# Mutating a nanobody against the YiiD C-terminal domain

An aspartate in a loop of the target, a YiiD C-terminal domain-containing protein from Gammaproteobacteria, forms the only salt bridge with the starting nanobody. The rest of the site is largely helical.

Target sequence: MQLPDATIESLQHAYHTLIPISQHMGIQVVSYDGACLRVTAPLENNINHQQSAFGGSLFSLVALAGWGILQLKTAELGLDCNTVIAGGEVGYHLPVFAELVCECRLPDEYAAFASRLTDTGKASILLDTGIILDGASAMTFSGKYVVRQTR

Starting nanobody: QVQLQESGGGLVQTGGSLRLSCKASGRLSGIQIMAWSRQAPGKQREFVASIALINGNAYYSGSVKGRFTVSRDNAKETVYLQMNDLKPEDSAVYYCAAASVTSFLRMFITGEYWGRGTQVTVSS

Folding the sequences together gives this model.
Amino acid sequence: MQLPDATIESLQHAYHTLIPISQHMGIQVVSYDGACLRVTAPLENNINHQQSAFGGSLFSLVALAGWGILQLKTAELGLDCNTVIAGGEVGYHLPVFAELVCECRLPDEYAAFASRLTDTGKASILLDTGIILDGASAMTFSGKYVVRQTR
Amino acid sequence: QVQLQESGGGLVQTGGSLRLSCKASGRLSGIQIMAWSRQAPGKQREFVASIALINGNAYYSGSVKGRFTVSRDNAKETVYLQMNDLKPEDSAVYYCAAASVTSFLRMFITGEYWGRGTQVTVSS
């Protein structure tokens, strides 16, 4: 199902209003189709001394993409939830000399995670995200997120 | 439950200014963000501006950036939307909302927690 533009815009507003560094990074929510979230940031705000993307910005973007897709999914479930990253593994494979483009796609395990969250009020999920460069993964991140209902 | 009261709407000529207010009352514990949205007849509701209550950090939709300013009072109970250089395209009912981070997305998507709205009409 195609989600309304207001959904994408509300996540954009939440990022920039509540996480000021995301505004300074220039993070943009580009698209969301119910299973995949794409977010971007301009290189110019996130450049390192070698004129490629700063590794900390790449990590922040992938971490926030995972947080963002879970915020969207829990809202779809009608739940108010707190979401934190509990850990993860990062691989830096290629330098990025262009716009930072991040995709986070829900895994097959999402349905089981959603059931556990709904039934018990707490669940964790491993999300794989990455920074895309010319169709390849310049960076990969496997992040563990813990989600807990607040209401 | 948070209670919201928008005010300050009215009729104004193109190029003019209006200042909207939204007072939040009731159970304000845990409220971290306040936002303005608007809806014109036959159009989807759209975000206008939002503000973090703890530090005043604000974000604006592209259609209003540079013309509108959101601010808060010192008590963090009232937010304002200063609308300058108004255009006929800004005519809409303007709604206010207040939420926690965990409820903000659900709140905006459902529309349940927005106020009753205040009409802004910009004439040619």
């Amino acid at each position: 199902m195609q989600l309304p533009d207001a959904t994408i815009e509300s996540l954009q507003h939440a990022y920039h209003t509540l996480i000021p560094i995301s505004q300074h990074m220039g993070i943009q929510v580009v698209s969301y189709d119910g299973a995949c979230l794409r977010v971007t940031a301009p290189l110019e705000n996130n450049i390192n001394h070698q004129q490629s993307a700063f590794g900390g910005s790449l990590f922040s973007l992938v971490a926030l993409a995972g947080w963002g897709i879970l915020q969207l999914k829990t809202a779809e479930l009608g739940l108010d939830c707190n979401t934190v990253i509990a850990g993860g593994e990062v691989g830096y494979h290629l330098p990025v000399f262009a716009e930072l483009v991040c995709e986070c796609r829900l895994p097959d395990e999402y349905a089981a995670f959603a059931s556990r969250l709904t039934d018990t009020g707490k669940a964790s999920i491993l999300l794989d995200t990455g920074i895309i460069l010319d169709g390849a993964s310049a960076m990969t991140f496997s992040g563990k997120y813990v989600v807990r209902q607040t209401r | 439950q948070v209670q919201l009261q928008e005010s300050g709407g009215g009729l104004v000529q193109t190029g003019g200014s209006l200042r909207l207010s939204c007072k939040a009352s009731g159970r304000l514990s845990g409220i971290q963000i306040m936002a303005w949205s608007r809806q014109a007849p036959g159009k989807q509701r759209e975000f206008v501006a939002s503000i973090a209550l703890i530090n005043g950090n604000a974000y604006y939709s592209g259609s209003v950036k540079g013309r509108f300013t959101v601010s808060r009072d010192n008590a963090k109970e009232t937010v304002y939307l200063q609308m300058n250089d108004l255009k006929p395209e800004d005519s809409a009912v303007y709604y206010c909302a207040a939420a926690s981070v965990t409820s903000f997305l659900r709140m905006f998507i459902t529309g349940e927690y927005w106020g009753r709205g205040t009409q802004v009409t910009v004439s040619s």

Numbering is sequential along each chain, rather than by an antibody scheme. Every structure and effect on binding described here is predicted by a model, not measured.

Initially, the binder's CDR1 and CDR2 meet the target helix bearing H13 and T17. CDR3 reaches from that helix across target Q71 and L72 to the aspartate, D80, which pairs with binder R106. The starting nanobody is the first running best.

## 1. Position 57

N57→Y in CDR2 ranks far worse than the start. The asparagine hydrogen-bonds to the backbone of target H16 and T17 and lies against P20, whereas tyrosine keeps only the P20 contact. A large ring probably fits poorly where a short amide sits close to the main chain.

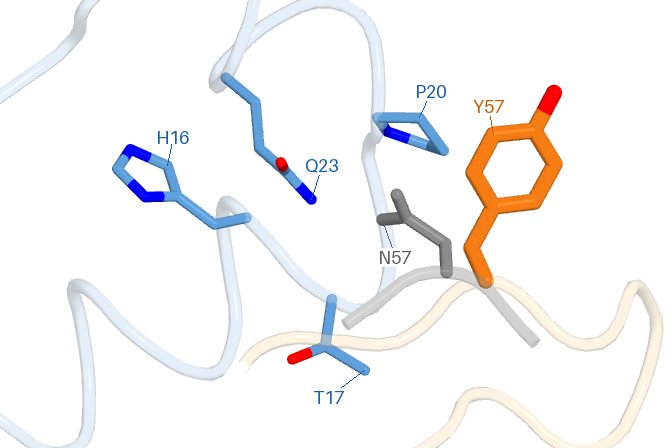
N57→Y beside target H16, T17, P20 and Q23, with the old side chain gray, the new one orange and target residues blue. Each close-up shows one of several predicted models, with close polar atoms joined by dashes; the text follows the consensus of the predictions, so the two can differ.

## 2. Position 104

F104→P in CDR3 makes binding far less likely, by the model. Phenylalanine rests on target H13 and A14, but the proline variant cannot be placed with confidence. Proline removes the aromatic surface and constrains the loop backbone, and either could be responsible.

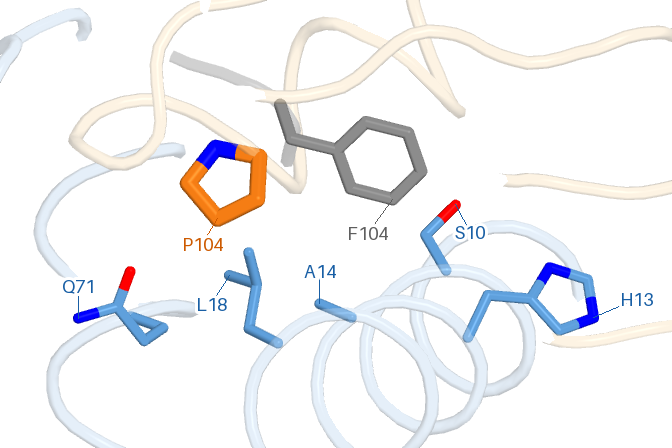
F104→P with target S10, H13, A14, L18 and Q71.

## 3. Positions 50, 52 and 102

S50→H + A52→Y + T102→L ranks far worse. Originally, binder S50 hydrogen-bonds to target H13 and T17, A52 grazes T17 and L18, and T102 hydrogen-bonds to T150. The variant has no reliable pose. Crowding near T17 and the loss of two hydroxyls are plausible but inseparable causes.

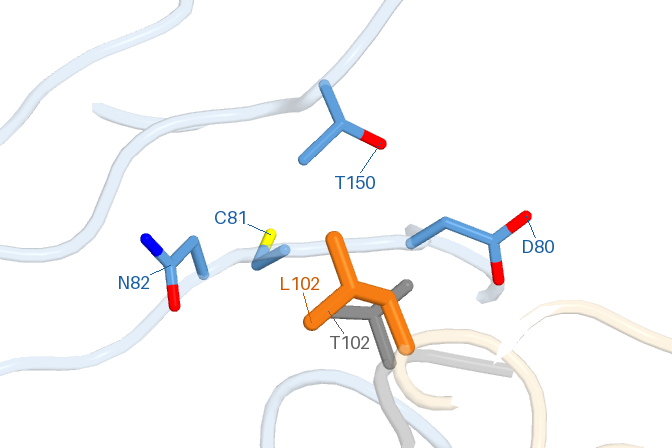
T102→L with target D80, C81, N82 and T150.

## 4. Position 101

V101→S in CDR3 is predicted to strengthen binding and becomes the running best. Valine touches target L18 and W67, while serine touches only L18. The contacts do not explain the gain, though a smaller, unbranched residue may let the loop settle more easily.

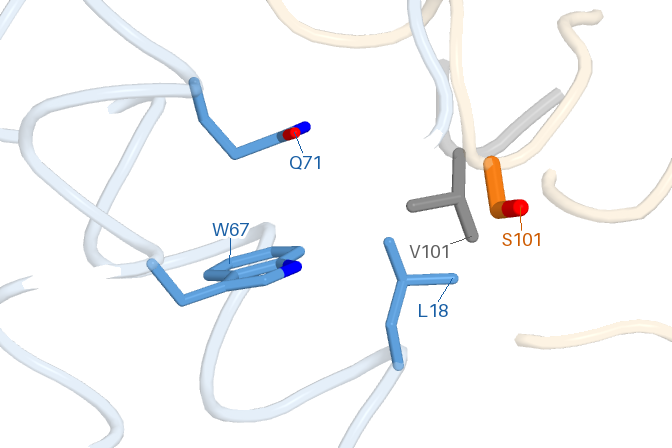
V101→S with target L18, W67 and Q71.

## 5. Position 52

The predicted effect of A52→L in CDR2 is negative, so it is set aside. Alanine sits against target T17, whereas leucine only brushes T17 and P20. Binder S50 loses its hydrogen bond to H13, and N57 its bonds to the target backbone. Meanwhile, binder Y59 gains a bond to H16, and F104 reaches T17 and L18. The larger residue appears to shift the interface, here without net benefit.

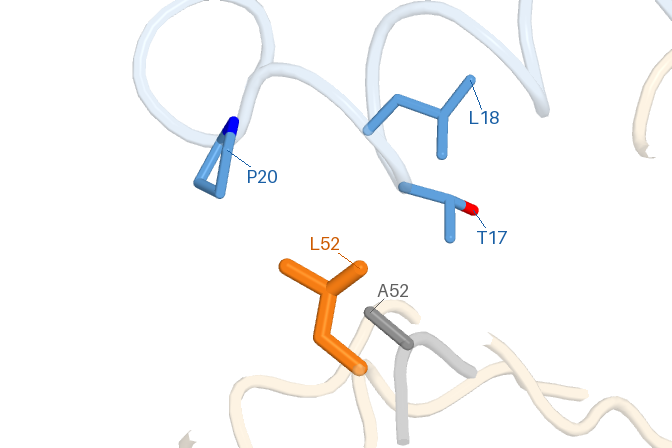
A52→L with target T17, L18 and P20.

## 6. Positions 31, 102 and 108

I31→K + T102→N + F108→P ranks worse than the running best. Neither residue at binder position 31 makes steady contact, and P108 lies on target A6 and S10. N102 exchanges threonine's hydrogen bond to target T150 for bonds to T74 and the backbone of Q71 and C81. These new bonds do not add up to a better design, although no single mutation can be blamed.

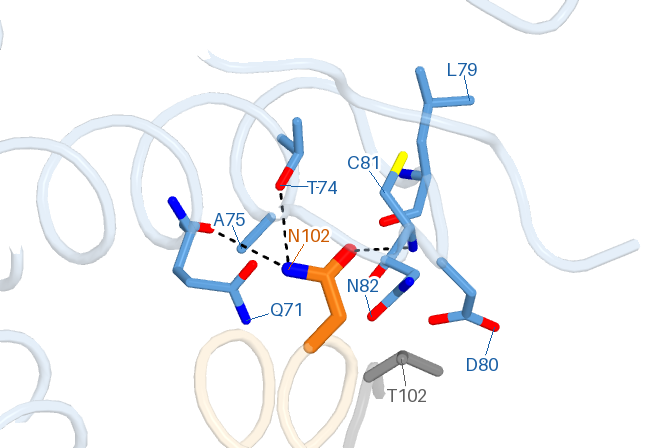
T102→N with target Q71, T74, A75, L79, D80, C81 and N82.

## 7. Positions 59, 103 and 108

Y59→L + S103→R + F108→W is predicted to destabilize the complex greatly. Binder R103 gains a salt bridge to target D80, and W108 rests on S10. However, L59 loses tyrosine's hydrogen bond and packing with Q12, and binder S50 loosens its hold on H13 and T17. The losses along the helix may outweigh the added charge pair.

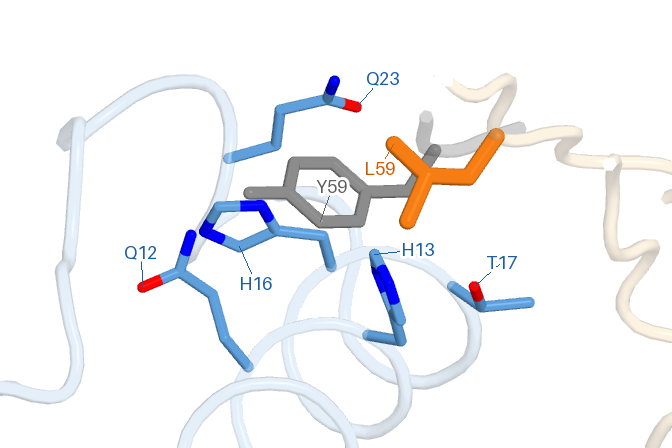
Y59→L with target Q12, H13, H16, T17 and Q23.

## 8. Positions 51, 57 and 105

With I51→N + N57→P + L105→M, the design ranks far worse. Binder position 51 has little contact to lose. Proline at 57 keeps target P20 but forfeits the hydrogen bonds to H16, T17 and Q23. Methionine at 105 touches S10, L11 and A14 but leaves Q71 and L72, so it no longer bridges the two helical surfaces. Either loss could matter.

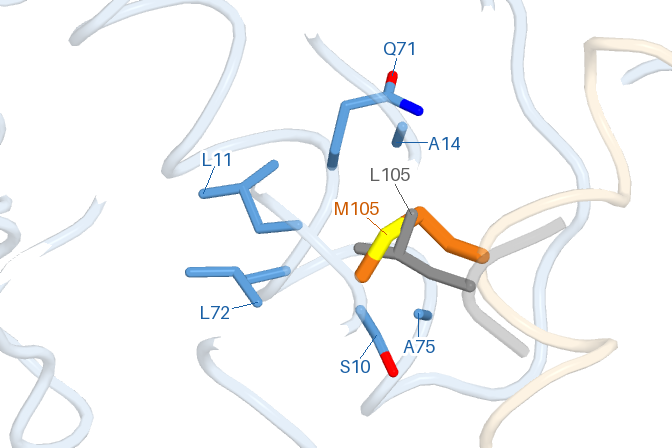
L105→M with target S10, L11, A14, Q71, L72 and A75.

## 9. Positions 101, 103 and 109

S101→V + S103→T + I109→L has a large negative predicted effect. Binder V101 touches target L18 as serine does, T103 hydrogen-bonds to D80, and L109 only skims T7 and A75. CDR2 sheds contacts with Q12, T17 and Q23. Undoing the gain of design 4 probably contributes.

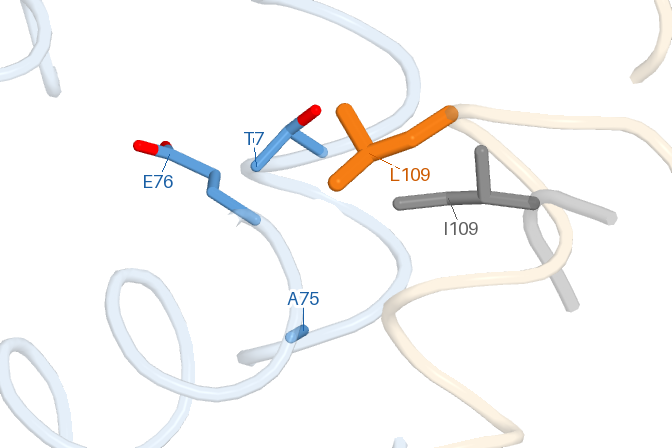
I109→L with target T7, A75 and E76.

## 10. Positions 52, 102 and 108

A52→L + T102→S + F108→L is predicted to stabilize the complex and, with S101 retained, becomes the running best. Binder L52 lies against target T17. S102 gives up contact with N82 but keeps the hydrogen bond to T150, and L108 settles on S10, which phenylalanine only grazes in design 4.

As in design 5, binder F104 gains T17 and L18, while S50 loses its bond to H13 and N57 its backbone bonds, which are therefore not indispensable. Binder Y59 now bonds to H13. Since A52→L alone ranks worse, the smaller CDR3 residues, singly or together, seem to offset or accommodate it.

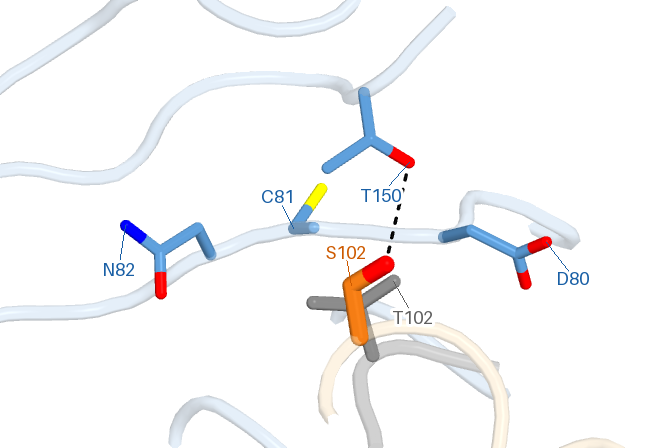
T102→S with target D80, C81, N82 and T150.

## 11. Positions 58, 105 and 108

A58→E + L105→A + L108→I ranks far below the new running best. Binder position 58 remains marginal, and I108 stays on target S10, adding a backbone hydrogen bond. Leucine at 105 spans target S10, L11, A14, Q71 and L72, but alanine reaches only Q71. This lost nonpolar packing is the likeliest cause, though it is not isolated.

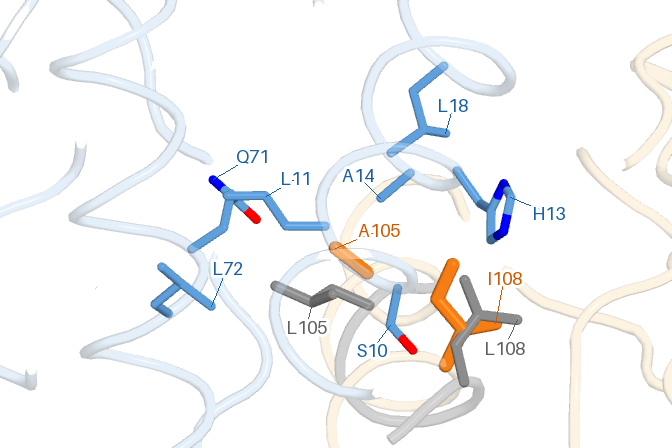
L105→A + L108→I with target S10, L11, H13, A14, L18, Q71 and L72.

## 12. Positions 52, 101 and 102

By the model, L52→A + S101→V + S102→N is much less likely to bind. Binder A52 loses target T17, and V101 packs more closely on L18. N102 touches C81, N82 and T150 but lacks serine's hydrogen bond to T150. That loss and the return of valine are both plausible contributors.

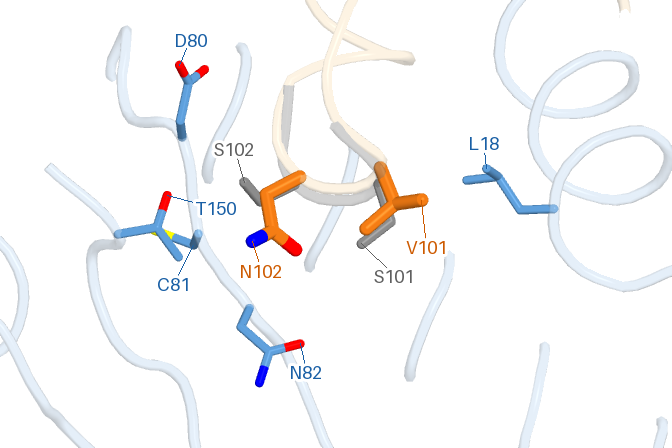
S102→N + S101→V with target L18, D80, C81, N82 and T150.

## 13. Positions 101, 102 and 104

S101→R + S102→T + F104→R is predicted to weaken binding sharply. No dependable pose emerges, so new contacts cannot be read. Threonine at 102 is compatible with earlier poses, which casts suspicion on the arginines. Both put long, charged side chains near target L18, and one replaces the ring covering A14, T17 and L18.

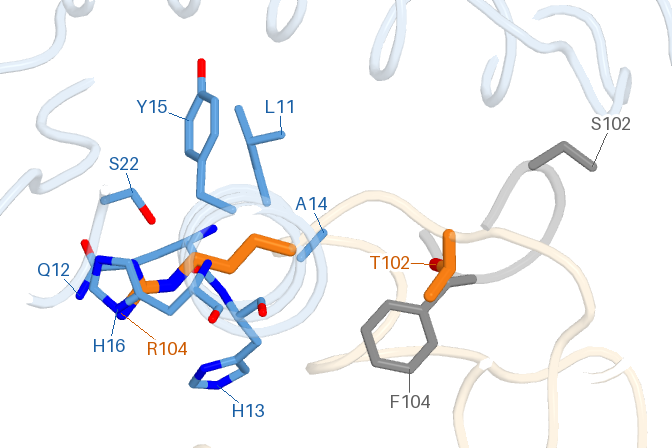
F104→R + S102→T, laid onto the earlier design's pose, with target L11, Q12, H13, A14, Y15, H16 and S22.

## 14. Positions 33, 52 and 102

I33→L + L52→A + S102→N ranks far worse. In CDR1, L33 keeps isoleucine's contacts with target T17 and L18, while A52 only grazes T17. Binder N57 regains its backbone bonds, S50 switches its bond from T17 to H13, and Y59 loses its bond to H13. N102 again lacks the T150 bond, a recurring feature of lower-ranking designs with asparagine here.

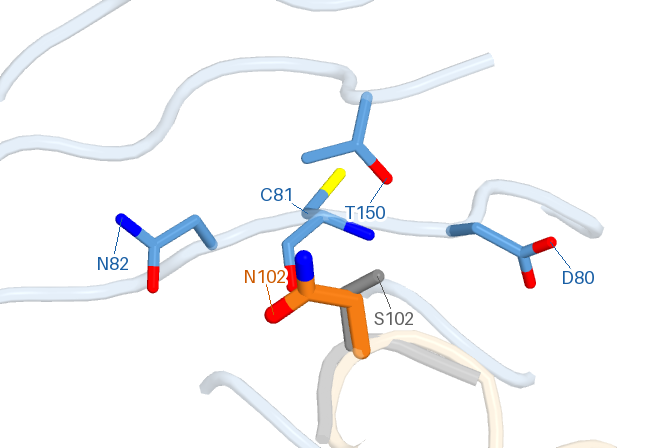
S102→N with target D80, C81, N82 and T150.

## 15. Positions 33, 52 and 108

For I33→L + L52→A + L108→F, the predicted effect is negative. Binder L33 and F104 both lose target T17, A52 only just reaches it, and F108 makes scant contact with S10. Thinner packing around T17 may explain the decline. The drop is smaller than in design 14, suggesting that S102→N costs more than L108→F in this shared background.

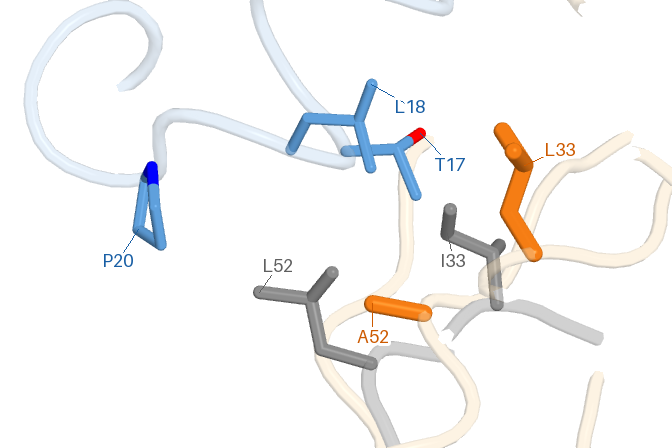
I33→L + L52→A with target T17, L18 and P20.

## What the target wants from a binder

The overall best is design 10, which carries A52→L + V101→S + T102→S + F108→L. It ranks far better than the start and has a confidently predicted interface.

Final sequence: QVQLQESGGGLVQTGGSLRLSCKASGRLSGIQIMAWSRQAPGKQREFVASILLINGNAYYSGSVKGRFTVSRDNAKETVYLQMNDLKPEDSAVYYCAAASSSSFLRMLITGEYWGRGTQVTVSS

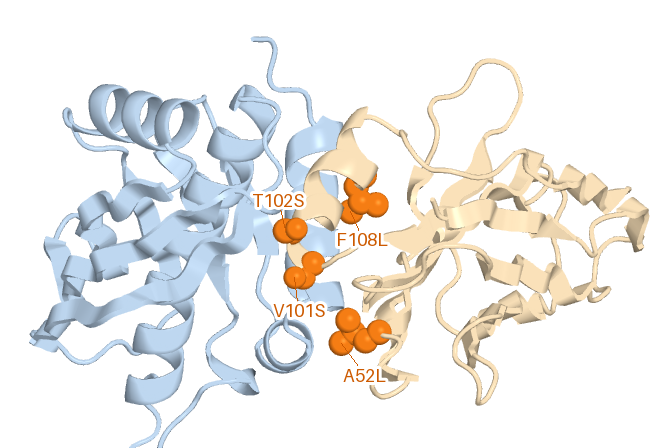
The final complex, with the target pale blue, the binder pale orange and side chains that differ from the start as orange spheres.

The predictions favor nonpolar cover over target A14, T17 and L18, supplied by binder I33, L52 and the ring of F104. They also favor leucine at 105, bridging target L11 and L72. Leucine at 52 and 108 is supported only in combination with S102.

Small hydroxyl-bearing residues suit the neighboring positions: binder S50 bonds to target T17, S102 bonds to T150, and serine outranks valine at 101. Binder Y59 lies along target H13 and H16. Binder R106 supplies the salt bridge to D80, although its importance is untested.

The clearest mutations to avoid are tyrosine at 57 and proline at 104. Grouped mutations also argue, less directly, against asparagine at 102, alanine or methionine at 105, and arginine near target L18. Extra hydrogen bonds or charge pairs do not by themselves ensure stronger predicted binding.